Interviewer: The target is [formate-C-acetyltransferase]-activating enzyme.

Target sequence: MKGLIFNIQRYSIHDGGGIRTLVFFKGCPLKCPWCSNPESQNFEPEMVRIIDRCIHCKTCSLDEEECPSGAMTTFGTYMTVQEIVKEVQKDYIFYQTSGGGVTLSGGEVLSQWPFAVELLKELKRQGINTAIETSGQGPKDGLFQMTPYLDTVLYDFKIWNANQAKAILNGNMSVIIQNFEMLLNQDIKVIPRIPLIPGYTMQEENIKNIAQYLQTFDISEVHILPFHQYGRRKYEYLTKEYALRELSPPSDGEVNKIKTYLQSYQFDVVVGGL

Starting minibinder: MEEELEDKFKLAEKLIKEIKEKGGEFKSKKAELFYKVYKKLKKDSKDNNEEVREDILEYLEQLLKILKEIR

In silico complex, binder last:
């Protein structure tokens, strides 16, 4: 069994506690305009030209293997569980000393849930702390099958209004809510996260509705994730339109205002993840 | 080997201090986590086993590479 992975990012500190390796799954059912990983929205490997590397040779075949400069590359590689575990084990001392581990991210991990289950199982067998980042958009049975092998779930709440979530993100809020509540019945640490995107998620009513919902549960920790332009170059490489190309990140003042508002609900609020 | 380890530990400590002093909140948080790795490697380097010391040197070189990228 193989999973389609588009990146393995080492030495992250925002994504589940301690020093972690992130494994990025390709494929996502959502169409978030602010996505930092636009290559994840395609469920297949993608050949792209990294224009900064192109030497403009006159014999271009659009073939990665024949490109003399390495400008032609493929986003997305099929990997076995063993291949991934071999790579992430290189950093075991960093996990052990920091309380870190491996976080599955991407795209949407639920889009490849059978592979994710087998990967999480093997990571646990190796004594590695496990986490996923998820929108919750995916099969409940698939997410449930991951739960015995998960230490932490970072769970994103983006746009609360069901009609807006569908129209803007292609999100299904009833599925997302059902999956969240199922996770709360498991012996797993679940950390809600709210991306802060000006003009989309930062509206007062959106933050209020998410806070009021989360307050009904025994949840103490909430993360807020200010928008950044880290993915802009990827849109260029993929020749994808990027509506938020000119959007500035929220100011520190705007972020602190939302932090303080969420703290009034007695949440422990973390900015920028873990 | 012992001189090389000591020189690299000194450089790692210097880089951590520089990141904490000149970095923003994000970089300083990273430096604190990697300082935990630094302390573990330094403690383990007191072992007289040459194979252990060779392993520590490899991890320390990796730590230095990371710290230079953060800086």

All structures and binding changes here are computed predictions, not measurements.

The first round pairs F26Y with Y59S. Binder F26 rests against target I13 and H14, and binder Y59 against target I93. Will the target be bound less tightly?

Designer: Yes, less tightly, by prediction. The variant has no reliable pose, and neither mutation can be blamed individually.

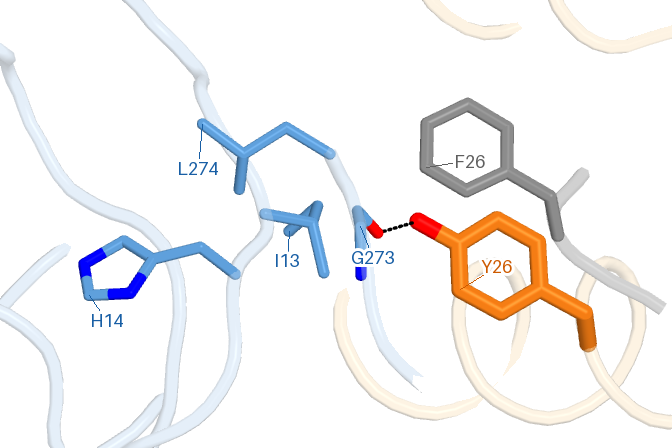
F26Y is shown near target I13, H14 and L274, with the old side chain gray, the new one orange and target residues blue. Here and below, any dashes link polar atoms that lie close in one sampled model; some don't hold up in repeat predictions, and the text doesn't count them.

Interviewer: Suppose someone swaps in V37I, where the binder's valine touches target F94. Would that be an upgrade?

Designer: No, a predicted downgrade. The new contacts are uncertain, but there may be little room for an extra carbon.

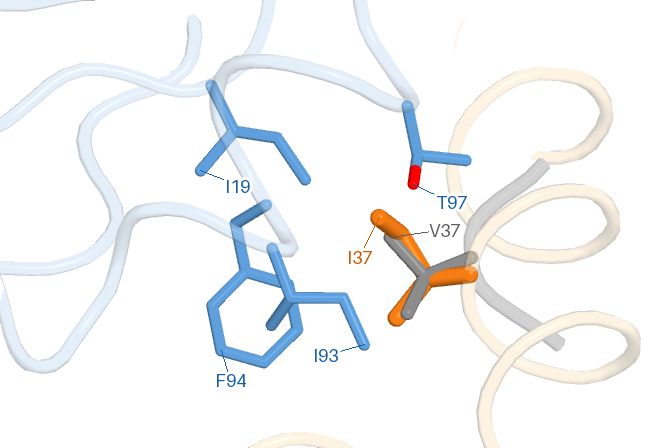
V37I is shown with target I19, I93, F94 and T97.

Interviewer: Binder L33 lies against target I13, G18 and I19, while binder Q62 hydrogen-bonds to target Y11 and D91 and touches F94. True or false: L33W with Q62V strengthens binding.

Designer: False; modelled binding gets weaker, with no dependable pose. Tryptophan may be too bulky, and valine's side chain cannot make glutamine's hydrogen bonds.

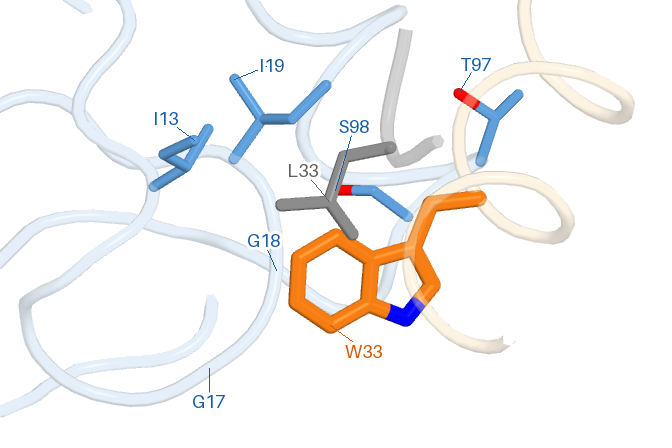
L33W is shown with target I13, G18, I19 and S98.

Interviewer: I'm deciding whether to order F34M with Q62R, which replaces that same glutamine. Binder F34 contacts target Y11, I19 and F94. Better or worse than the start?

Designer: Far better in predicted binding, so this becomes the incumbent. M34 keeps I19 and F94. R62 forms a salt bridge with target D91 and hydrogen-bonds to Y11 and the K90 backbone, while binder K30 gains a hydrogen bond to the Y11 backbone. That network plausibly outweighs repulsion from nearby target R10, though the two mutations' contributions can't be separated.

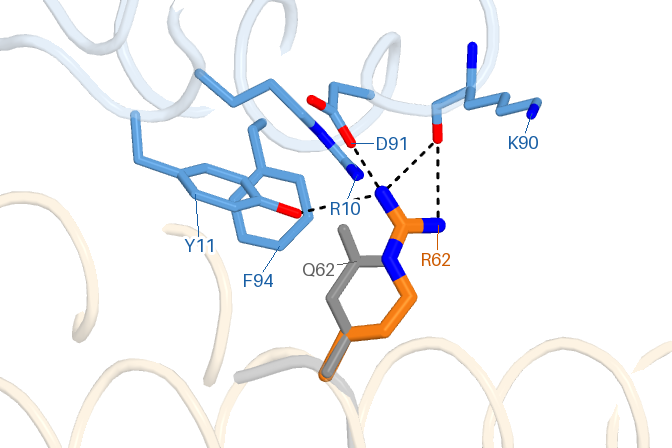
Q62R is shown with target R10, Y11, K90, D91 and F94.

Interviewer: V37Q changes the binder's valine against target F94. Would it be preferred over the incumbent?

Designer: No, the incumbent is expected to bind far better. The variant's placement is unclear, but a polar amide probably suits this greasy patch poorly.

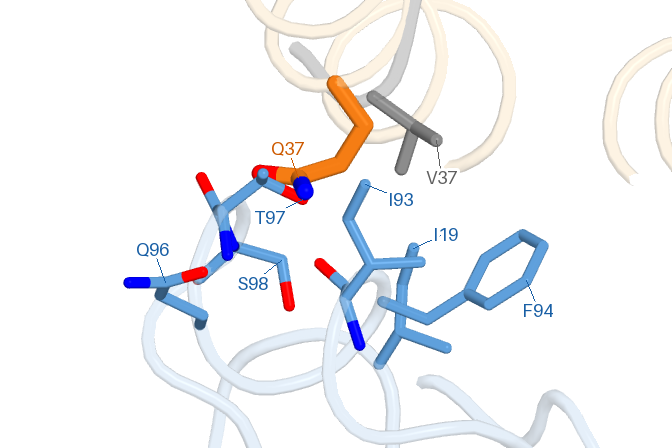
V37Q is overlaid on the earlier design's pose, near target I19, F94 and T97.

Interviewer: Binder K36 grazes target T97 and S98, and binder I66 sits against target Y11 and F94. Verdict on K36P with I66T?

Designer: Strongly detrimental in the prediction, leaving no trustworthy pose. Proline may disrupt the binder's second helix, and threonine brings a hydroxyl to a hydrophobic contact. Either could be responsible.

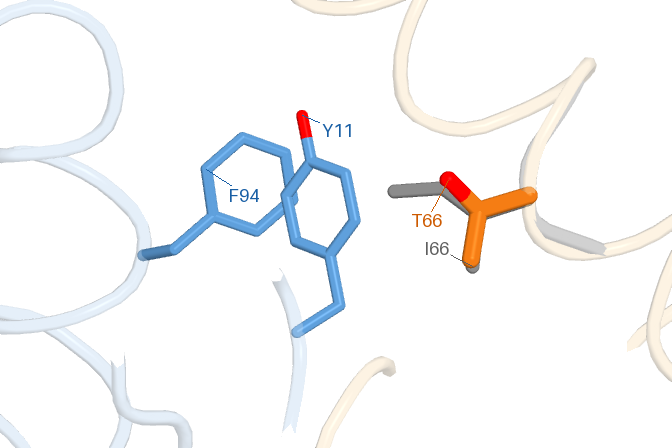
I66T is overlaid on the earlier design's pose, beside target Y11 and F94.

Interviewer: Next come L33V and V37W, changing the binder's leucine on target I13, G18 and I19 and its valine on F94. Will the target be bound less tightly?

Designer: Yes, much less tightly, as modelled. Without a credible pose, I can only infer that V33 leaves a gap, W37 crowds the interface, or both.

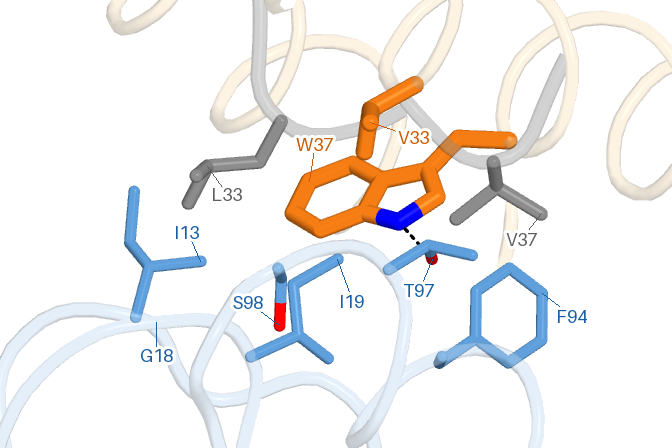
V37W and L33V are shown with target I13, G18, I19 and F94.

Interviewer: Binder F26 touches target I13 and H14. Binder K30 touches target Y11 and I13 and hydrogen-bonds to the Y11 backbone. Would swapping in F26R and K30F be an upgrade?

Designer: No, a computed downgrade. R26 hydrogen-bonds to H14 and reaches target L274, but leaves I13, as does binder K29. F30 keeps lysine's packing partners without the hydrogen bond. Those losses may outweigh the gains.

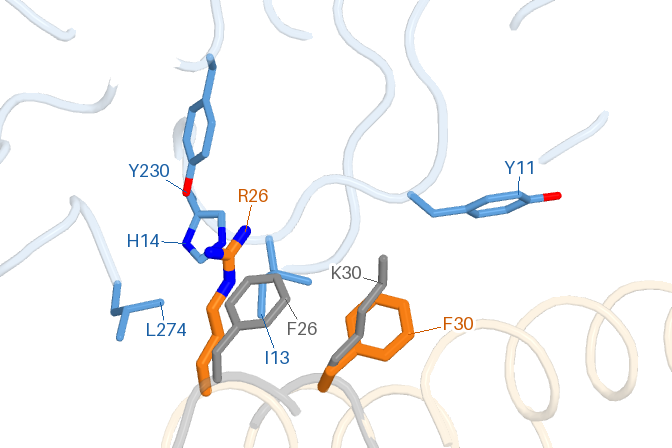
F26R and K30F are shown with target Y11, I13, H14 and L274.

Interviewer: True or false: F26V with Y59F strengthens binding. The binder's existing rings meet target I13 and H14 at position 26, and I93 at 59.

Designer: False; predicted binding gets much weaker, and the pose is unresolved. Valine may be too short to replace a ring, though losing the hydroxyl at 59 could also matter.

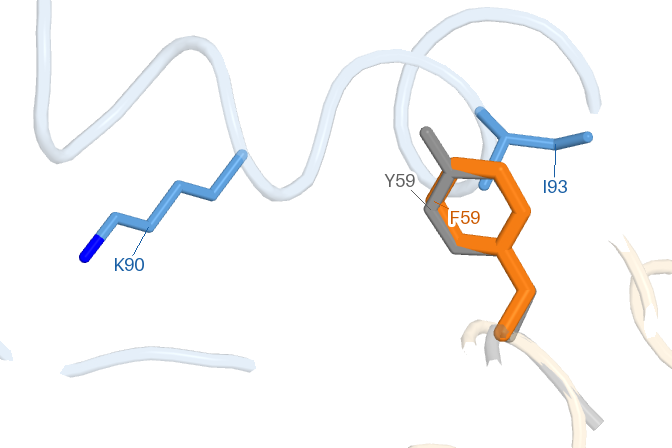
Y59F is shown with target K90 and I93.

Interviewer: I'm considering ordering L41Y with R62K. Binder L41 touches target I93, and binder R62 links target Y11, K90 and D91. Better or worse than the incumbent?

Designer: Worse; expected binding drops sharply, with no reliable geometry. Lysine keeps the charge but may not sustain arginine's spread of hydrogen bonds. Tyrosine might also crowd I93.

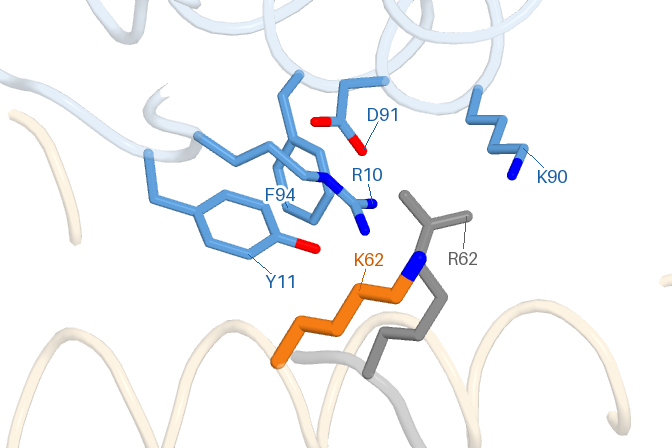
R62K is shown with target R10, Y11, K90 and D91.

Interviewer: Would F26Y alone, changing the binder's ring against target I13 and H14, be preferred over the incumbent?

Designer: Yes, it is predicted to bind better and is carried forward. Y26 rests on I13 and shows no new hydrogen bond, so the contacts don't explain the gain.

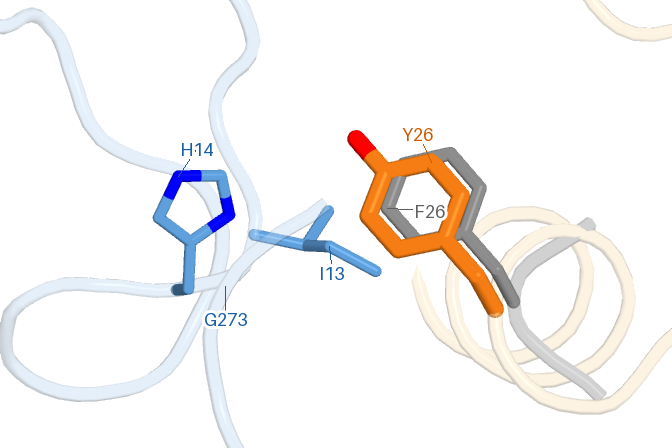
F26Y is shown with target I13, H14 and G273.

Interviewer: Binder K29 leans on target I13. Verdict on K29E?

Designer: Neutral, as computed, so the incumbent stays. E29 trades the I13 contact for a hydrogen bond to target H14, perhaps an even exchange.

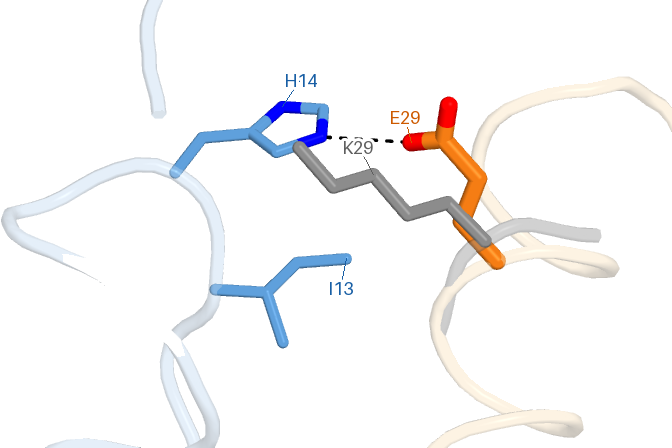
K29E is shown with target I13 and H14.

Interviewer: Will the target be bound less tightly after L33I, at the binder's leucine against target I13, G18 and I19?

Designer: Yes, far less tightly, by prediction. No convincing pose emerges, but isoleucine is the same size and branches closer to the backbone, which suggests that leucine's shape matters.

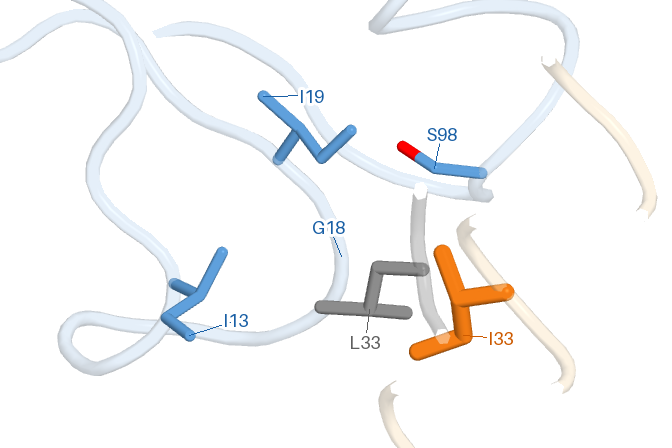
L33I is shown with target I13, G18, I19 and S98.

Interviewer: Suppose someone combines K29E with I66V. Binder K29 touches target I13, and binder I66 touches target Y11 and F94. An upgrade?

Designer: Yes, a predicted upgrade, and both are kept. E29 lies against target I13 and H14 and hydrogen-bonds to H14. V66 retains only Y11, and binder R62 loses its hydrogen bond to that tyrosine. Since K29E alone is neutral, I66V or the combination seems responsible, although the contacts don't show why a smaller residue would help.

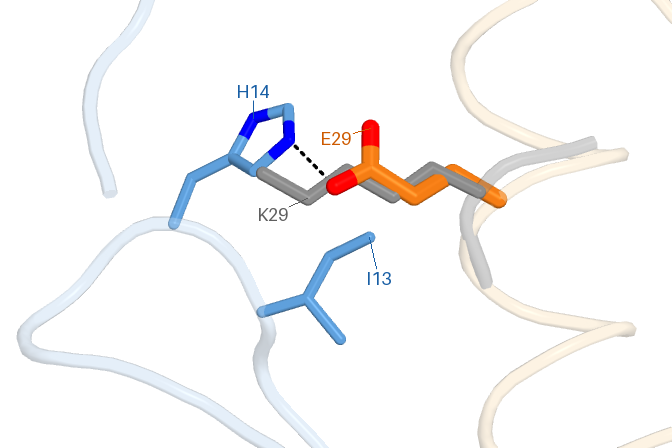
K29E is shown beside target I13 and H14.

Interviewer: True or false: Y59S, removing the binder's ring from target I93, strengthens binding.

Designer: False; modelled binding is essentially unchanged, and Y59 stays. S59 only brushes target I93 and F94. Binder L63 now meets F94, and binder R62 is no longer close to target R10, which may compensate.

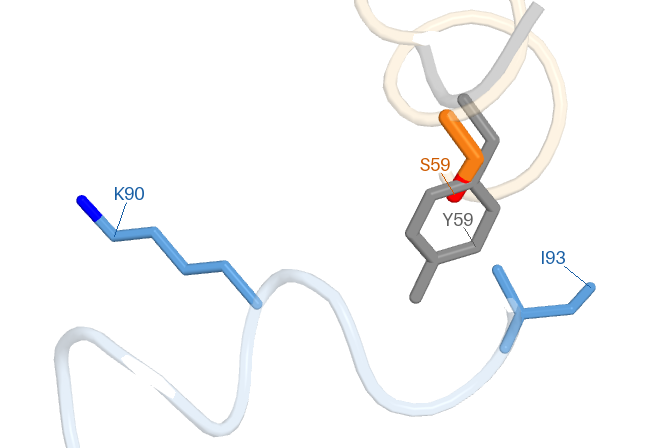
Y59S is shown with target K90 and I93.

Interviewer: Which design comes out best overall?

Designer: The one carrying F26Y, K29E, F34M, Q62R and I66V. It is predicted to bind far better than the start, with a confidently modelled interface.

Its sequence: MEEELEDKFKLAEKLIKEIKEKGGEYKSEKAELMYKVYKKLKKDSKDNNEEVREDILEYLERLLKVLKEIR

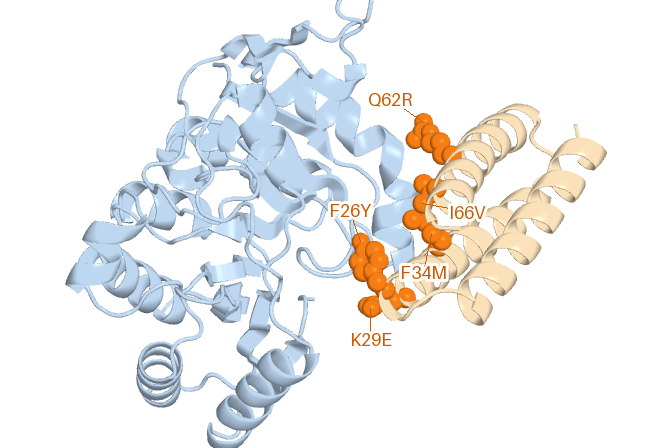
The final complex shows the target in pale blue and the binder in pale orange, with side chains changed from the start as orange spheres.

Interviewer: What does this target want from a binder?

Designer: The predictions favor closely fitted hydrophobic side chains on the binder's second helix: leucine at 33 against target I13, G18 and I19, and valine at 37 against F94. Even isoleucine is a setback at either position. They also favor methionine at 34, on target Y11, I19 and F94, paired with arginine at 62 on the third helix, which engages target D91 and the K90 backbone.

Around target I13 and H14, tyrosine is preferred at binder position 26, and glutamate at 29 is favored in company with valine at 66, which touches target Y11. Lysine at 30 supplies a hydrogen bond to the Y11 backbone.

Binder position 59 looks more tolerant, but context seems to matter: F26Y with Y59S weakens the starting design's predicted binding, although neither hurts alone in later designs. The predictions argue against reshaping 33 or putting larger or polar residues at 37. More tentatively, because these come from paired mutations, they discourage losing the ring at 26, replacing arginine with lysine at 62, and placing proline in the second helix.